An aspartate sits midway along a helix of the target, a virulence factor domain-containing protein from Rhodobacterales, with charged neighbours on one side and a hydrophobic patch on the other. The starting binder, a nanobody, lies across this surface. Every structure and every effect on binding described here is computed, not measured.

Target sequence: MSDLTLLCWRDIPAQIIVGKGRKAIKIQLSDKFEKAIDRCAMKANLKDSDSYLGEWKKLVFKHSESTDKEAAEKESDRLEQKFDAKTLKLYVDNDGWTPIQFK

Starting nanobody: QVQLVESGGGLVQAGGSLRLSCAASGSTISHRIVGWYRQAPGKERELVAAIGGRSGLTYYADSVKGRFTISRDNAKNTVYLQMNSLKPEDTAVYYCAAFDPEELSAYWGQGTQVTVSS

Structure prediction before any mutation:
């Protein structure tokens, strides 16, 4: 039973990490996620490094997949599908936070 | 560890141009947001321009829009600030900073002086 970690800026995910150390499986999500994060960060809080860096967070879950690689790939597929272009625009319009209509 | 070195500052007459360079060593900055900041004596440091990592998105402060252009050359691991139509109020020490969200850290250069005379 390994940890699955999402590296997010506010509520927008950027990277999936499964496992620990050098052997951890890491998946960088597609460029649309970084583009959304950059748009929000440049509008809101890029006045100094502490403000920008302070909005990054790690969300940790446990997974029960057969392998860490399978867990990472499934979560990557889920996030890529959930965050289509329309959805990302709604997150960007809400300054990187989950829009209320998705609760 | 990333080291950033700014260059290209100097003394220039109003209306002139300078190109600042922010060269990185120790690690690549191709996937990082890089910002140019400036600080005039007695004033707070302000963001002048920024460029996204892989996104290529750019930001400019209102005071420099249309006059300054930020760009990136990943092959040289360098970010540039082309400054045109310089004004005396652009006089400041200019700094570049690169942000690393994986290490939760920022790397700053030592700064380069830009002085614009009337």
């Amino acid at each position: 039973m390994s940890d699955l970690t999402l590296l997010c800026w506010r509520d927008i995910p950027a990277q999936i990490i499964v496992g620990k150390g050098r052997k951890a499986i890491k998946i960088q999500l597609s460029d649309k996620f970084e583009k959304a994060i950059d748009r929000c960060a440049m509008k809101a809080n890029l006045k100094d490094s502490d403000s920008y860096l302070g909005e990054w967070k790690k969300l940790v879950f446990k997974h029960s997949e057969s392998t860490d690689k399978e867990a990472a790939e499934k979560e990557s597929d889920r996030l890529e599908q959930k965050f289509d272009a329309k959805t990302l625009k709604l997150y960007v319009d809400n300054d990187g936070w989950t829009p209320i209509q998705f609760k | 560890q990333v080291q950033l070195v700014e260059s290209g500052g100097g003394l220039v007459q109003a209306g002139g141009s300078l190109r600042l360079s922010c060269a990185a060593s120790g690690s690549t900055i191709s996937h990082r947001i890089v910002g140019w900041y400036r600080q005039a004596p007695g004033k707070e440091r302000e963001l002048v321009a920024a460029i996204g990592g892989r996104s290529g998105l750019t930001y400019y402060a209102d005071s420099v829009k249309g006059r300054f252009t930020i760009s990136r050359d990943n092959a040289k691991n360098t970010v540039y600030l082309q400054m045109n139509s310089l004004k005396p109020e652009d006089t400041a020490v200019y700094y570049c900073a690169a942000f690393d969200p994986e290490e939760l850290s920022a790397y700053w250069g030592q700064g380069t002086q830009v002085t614009v005379s009337s």

Numbering is sequential along each chain and follows no antibody scheme. All mutations are in the binder, and each step is compared with the parent, the best design up to that point.

## Step 1: R54T and D100K

The predicted outcome of R54T with D100K is a loss of binding. In CDR2, R54 forms salt bridges with target D31 and E34, lies against Q28 and hydrogen bonds to the L29 backbone. The short, neutral threonine only hydrogen bonds to E34. In CDR3, D100 merely grazes target L53 and lysine finds no lasting partner, so the missing arginine is the likelier cause. The parent is kept.

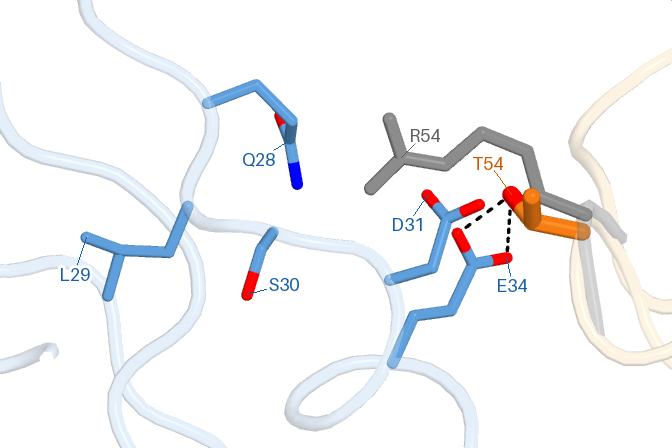
R54T beside target Q28, L29, D31 and E34, with the old side chain gray, the new one orange and target residues blue. Here and below, any dashes link polar atoms that lie close in one sampled model; a bond that most other predictions lack is treated as absent in the text.

## Step 2: G53E and S105M

Once G53E and S105M are introduced, the nanobody is predicted to bind more tightly. The contacts do not explain why. CDR2 position 53 gives up a backbone hydrogen bond to target D38, CDR3 position 105 still only brushes target L53, and binder L104 loses its packing against target W56. Both mutations carry forward.

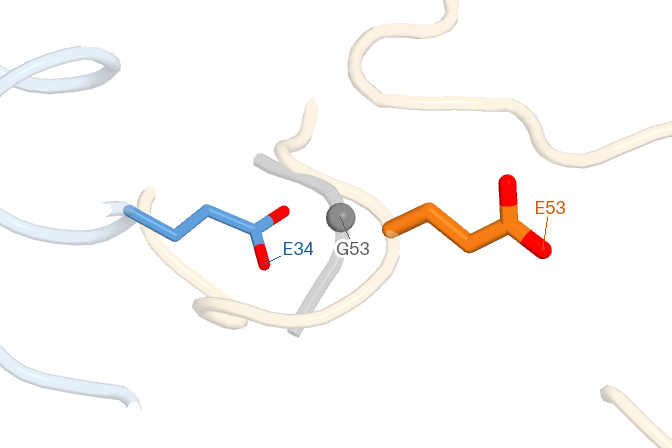
G53E near target E34.

## Step 3: R32Y, L57I and F99D

The thing to know about R32Y, L57I and F99D is that together they greatly weaken the predicted interaction. The variant cannot be placed reliably on the target. In the parent, CDR1's R32 has no stable contact, CDR2's L57 rests on target K35, R39 and M42, and CDR3's F99 covers target S49, Y52 and L53. Burying a carboxylate on that largely nonpolar patch is a plausible problem, though it is not tested alone. The parent stays.

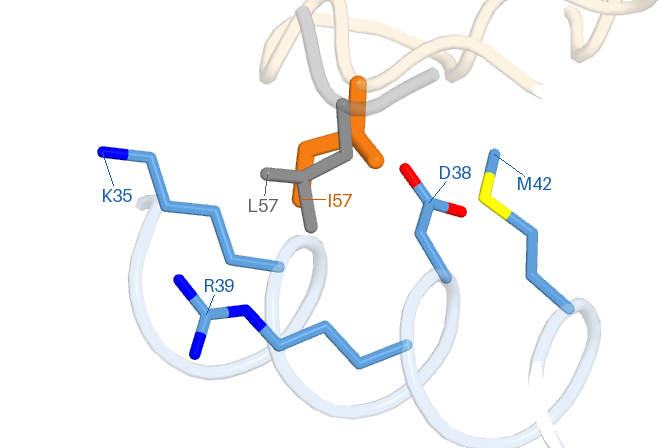
L57I with target K35, D38, R39 and M42.

## Step 4: I33F and R54Q

Checked in silico, I33F with R54Q looks like a major downgrade, with no trustworthy binding pose. In CDR1, the parent's I33 fits among target D38, L46 and Y52, where a phenyl ring may be too bulky. Glutamine also lacks the charge behind R54's salt bridges to target D31 and E34. Either could be responsible, and neither is kept.

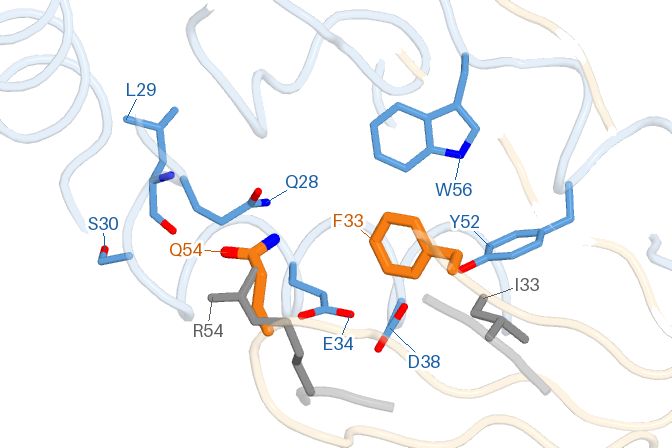
R54Q and I33F with target Q28, E34, D38, Y52 and W56.

## Step 5: R32K and S55E

The computed outcome of R32K with S55E is a large loss of binding, and no convincing complex forms. R32K preserves the charge of a residue with no regular partner in this parent. S55, in CDR2, sits against target K35 and D38 and hydrogen bonds to D38. Glutamate would put a longer, negative side chain beside that aspartate, making it the stronger suspect. Both are dropped.

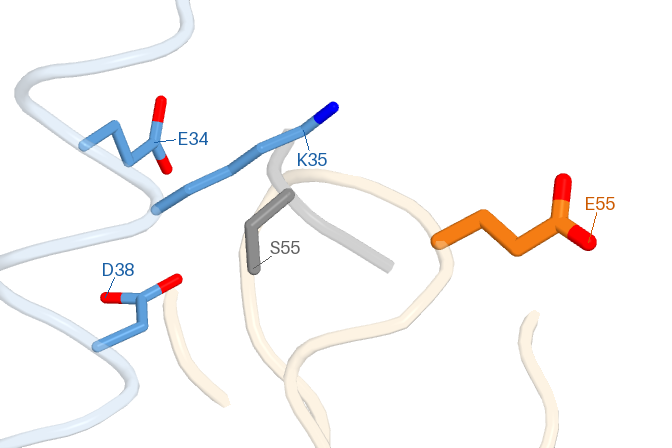
S55E laid onto the parent's pose, beside target E34, K35 and D38.

## Step 6: I33L, L57I and L104N

With I33L, L57I and L104N introduced, the design becomes a tighter binder in the prediction. Binder position 33 trades target D38 for M42 while holding L46 and Y52. Position 57 trades target K35 for D38 while holding R39 and M42. In CDR3, N104 remains marginal, just reaching target L53.

Changing the branching of these aliphatic side chains may improve their fit to the helix, but no mutation can be credited alone. All three enter the parent, which also suggests that L57I is not the main trouble in step 3.

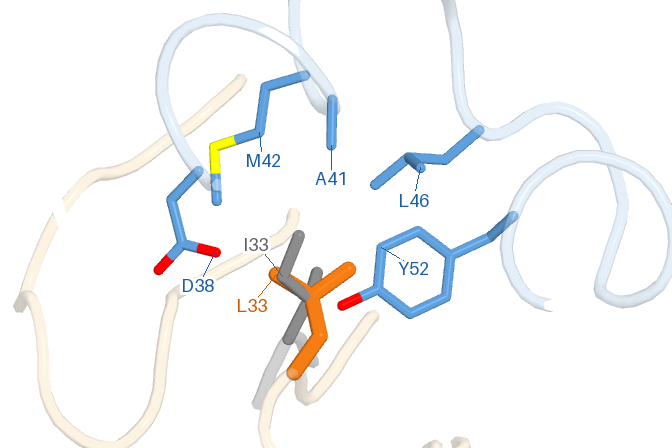
I33L among target D38, M42, L46 and Y52.

## Step 7: R32Y, I57L and M105A

Taken together, R32Y, I57L and M105A sharply weaken the modelled interaction. In the current parent, R32 is engaged: it forms a salt bridge with target E34, hydrogen bonds to Q28 and leans on W56. Tyrosine keeps none of this. Leucine at 57 touches target K35 in place of D38, R39 and M42, while position 105 stays peripheral.

Elsewhere, binder L33 and S55 lose some packing, and binder E53 comes close to the like charge of target E34. Both the lost arginine and a looser fit on the helix probably contribute. The parent is unchanged.

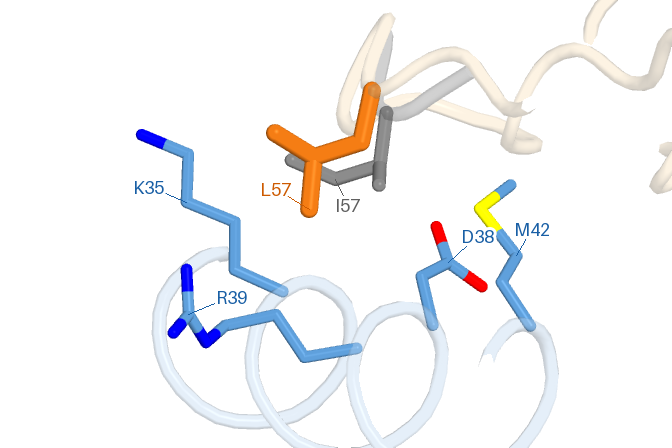
I57L against target K35, D38, R39 and M42.

## Step 8: L33Y, S55R and Y59L

In silico, L33Y, S55R and Y59L look like a severe downgrade, leaving the binder's placement uncertain. The parent's L33 and its CDR2 residue Y59 both contact target M42, and S55 hydrogen bonds to target D38. Larger residues at 33 and 55 may crowd the helix, while leucine at 59 may cover the methionine less well. None is retained.

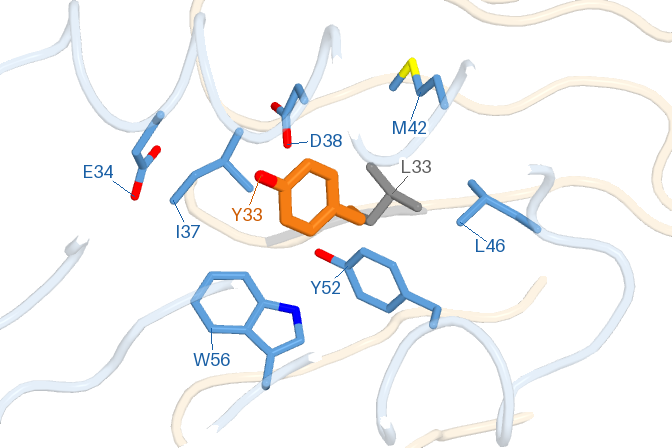
L33Y overlaid on the parent's pose, with target D38, M42, L46 and Y52.

## Step 9: R54I, D100W and E102R

The expected outcome of R54I, D100W and E102R is a steep loss of binding, without a dependable pose. In the parent's CDR3, E102 forms a salt bridge with target K26, rests on I17 and makes a backbone hydrogen bond to K58. Arginine reverses its charge, while R54I removes the partner of target D31 and E34. Losing charge pairing in both loops is a reasonable explanation, and the part played by the bulky W100 is unclear. The parent stands.

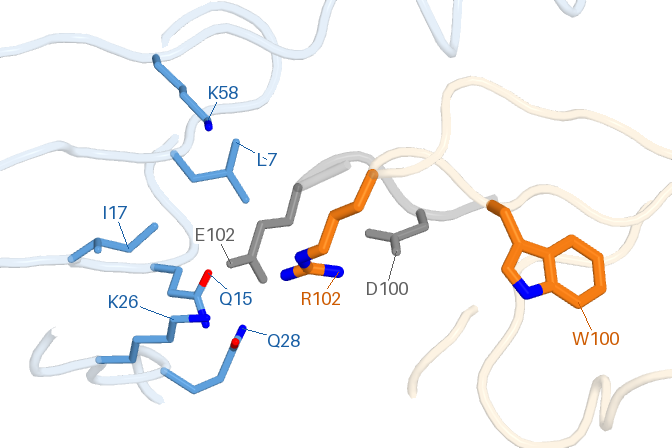
E102R and D100W with target Q15, I17, K26 and K58.

## Step 10: H31I and F99L

Once H31I and F99L are in place, the nanobody becomes a tighter binder by computation. CDR1 position 31 has no persistent target contact before or after. L99 keeps target S49 and Y52 but releases L53, and nearby binder P101 now packs against target Y52 and L53. Binder E102 gains a hydrogen bond to target Q15, although binder L33 loses target L46. The smaller leucine may let CDR3 settle closer, but an indirect effect of I31 cannot be excluded. This variant becomes the parent.

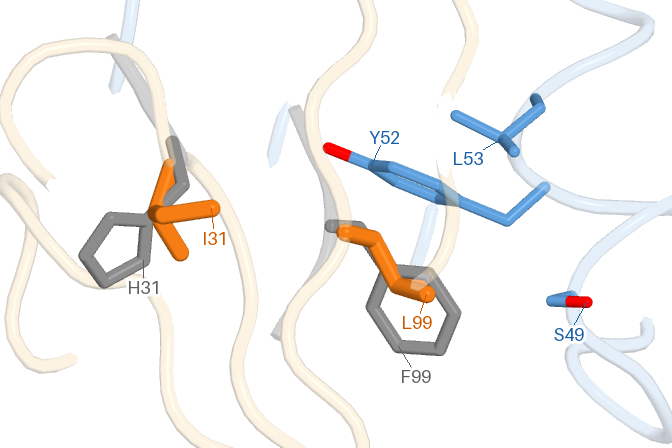
F99L and H31I, shown with target S49, Y52 and L53.

## Step 11: L99Y and N104R

The thing to know about L99Y with N104R is that it leaves the predicted interaction about the same. Y99 adds target L53 to its contacts, R104 hydrogen bonds to the backbone of target L53 and W56, and binder L33 regains target L46. The cost of desolvating polar groups and ordering a flexible arginine may offset these additions. Neither mutation is adopted.

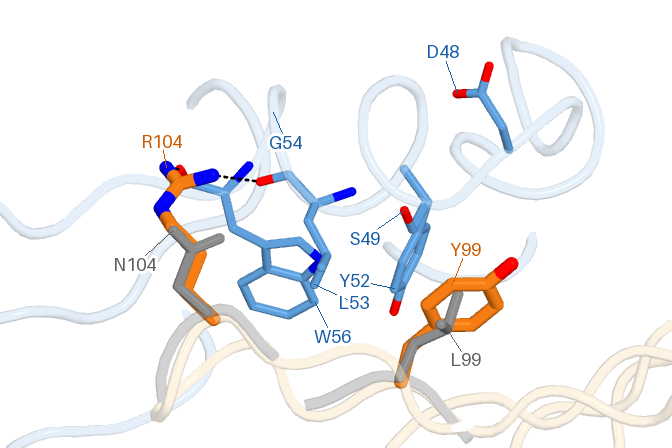
L99Y and N104R beside target S49, Y52, L53 and W56.

## Step 12: G52Q, S55G and L99F

Checked computationally, G52Q, S55G and L99F look like a big downgrade. In CDR2, Q52 reaches target D38 and hydrogen bonds to target Y52. G55, however, loses the serine's hydrogen bond to target D38 and its packing on E34, K35 and D38, and binder I57 slips off target K35 and R39. F99 contacts target L53 instead of S49 and Y52, and binder P101 also loses target Y52. Since earlier parents accommodate F99, the CDR2 mutations seem more likely to blame. The parent is retained.

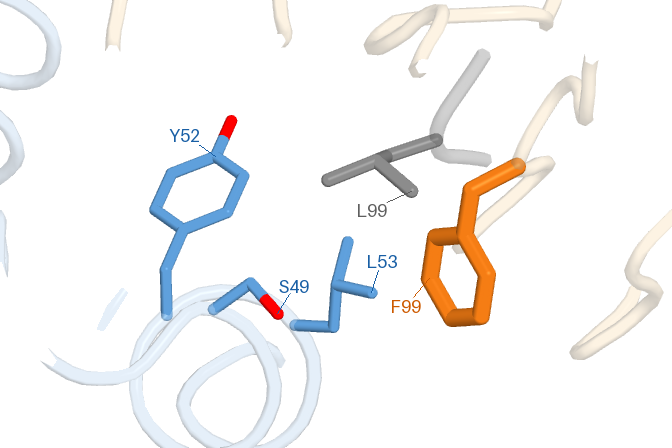
L99F with target S49, Y52 and L53.

## Step 13: S55E, I57V and N104Y

The modelled outcome of S55E, I57V and N104Y is a heavy loss of binding, and no reliable complex emerges. As in step 5, glutamate would face target D38 with a like charge. Valine may also cover less of target K35, D38, R39 and M42 than I57 does, whereas N104 has little contact to lose. All three are discarded.

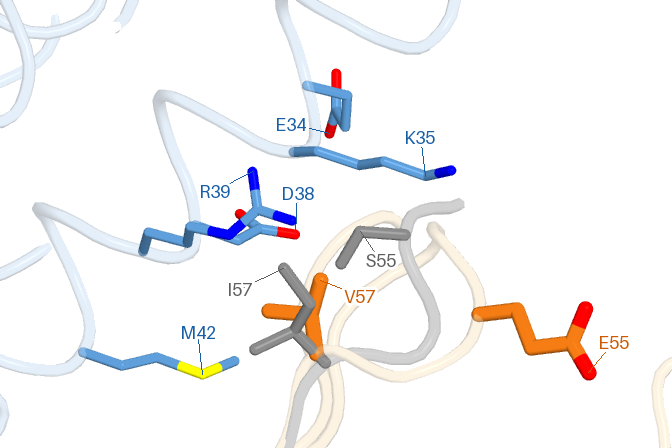
I57V and S55E placed on the parent's pose, along target E34, K35, D38, R39 and M42.

## Step 14: L99S and P101S

Once L99S and P101S are introduced, the design is predicted to be a much weaker binder. S99 hydrogen bonds to target S49 and touches Y52 and L53. S101 retains target W56 but loses the proline's contacts with Y52 and L53, and binder E102 no longer bonds to target Q15. The serines probably bury less nonpolar surface, and removing proline may loosen CDR3. The parent stays.

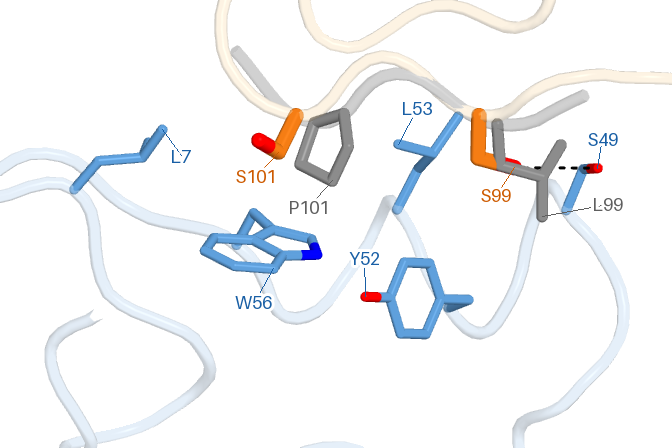
P101S and L99S over target S49, Y52, L53 and W56.

## Step 15: R54Y and D100W

Together, R54Y and D100W strongly weaken the computed interaction. Y54 still lies against target E34 but loses Q28 and the salt bridge to D31. Binder R32 also loses a hydrogen bond to target Q15. For all its size, W100 only skims target L53, so the missing charge at 54 is again the more evident explanation. Neither mutation carries forward.

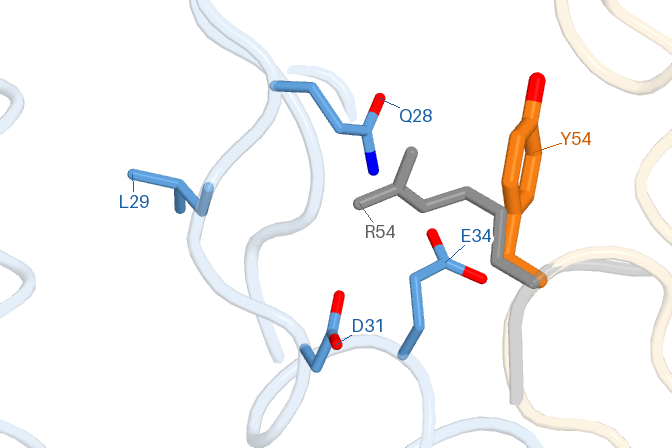
R54Y near target Q28, L29, D31 and E34.

## Step 16: S55R and P101W

Assessed in silico, S55R with P101W looks like a large downgrade, with no credible docked arrangement. The parent's S55 sits close against target E34, K35 and D38, and its P101 against target Y52, L53 and W56. Neither spot seems likely to have room for a much larger side chain. The parent is kept.

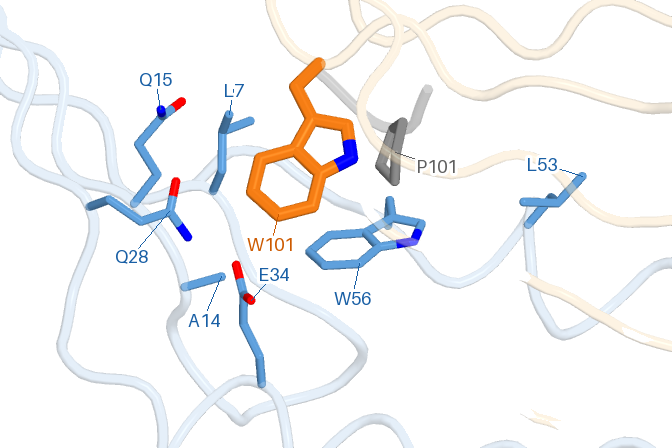
P101W with target L7, Q15, L53 and W56.

## The best design and what the target favors

The best design comes from step 10 and is predicted to bind far better than the start. It carries H31I, I33L, G53E, L57I, F99L, L104N and S105M.

Final sequence: QVQLVESGGGLVQAGGSLRLSCAASGSTISIRLVGWYRQAPGKERELVAAIGERSGITYYADSVKGRFTISRDNAKNTVYLQMNSLKPEDTAVYYCAALDPEENMAYWGQGTQVTVSS

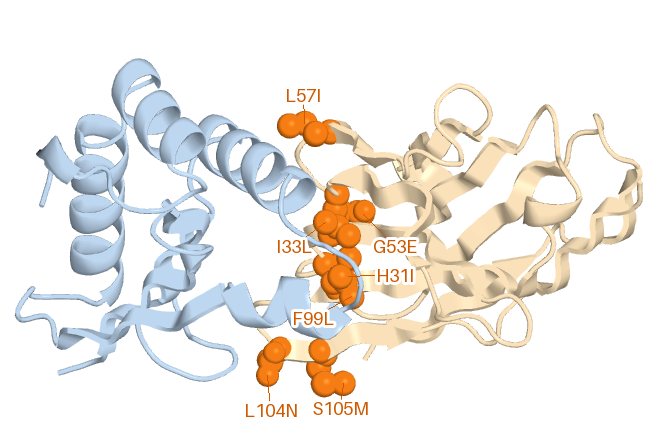
The final complex, with the target pale blue, the binder pale orange and side chains that differ from the start as orange spheres.

Every step combines mutations, so preferences at single positions are inferences. Against the target helix, the predictions favor a small hydrogen bond donor, S55, facing target D38, with aliphatic L33 and I57 nearby and Y59 over target M42. On the target patch around Y52, L53 and W56, they favor leucine or an aromatic residue at binder position 99 and proline at 101.

Around this core they favor complementary charges: binder R32 for target E34, R54 for target D31 and E102 for target K26. The binder's framework adds Y37 and L47 at target L46, and E44 at target K47, though none of these is varied.

The predictions argue against replacing S55, removing or reversing the paired charges, placing aromatic bulk at 33 or 101, and putting small polar or acidic residues at 99 or 101.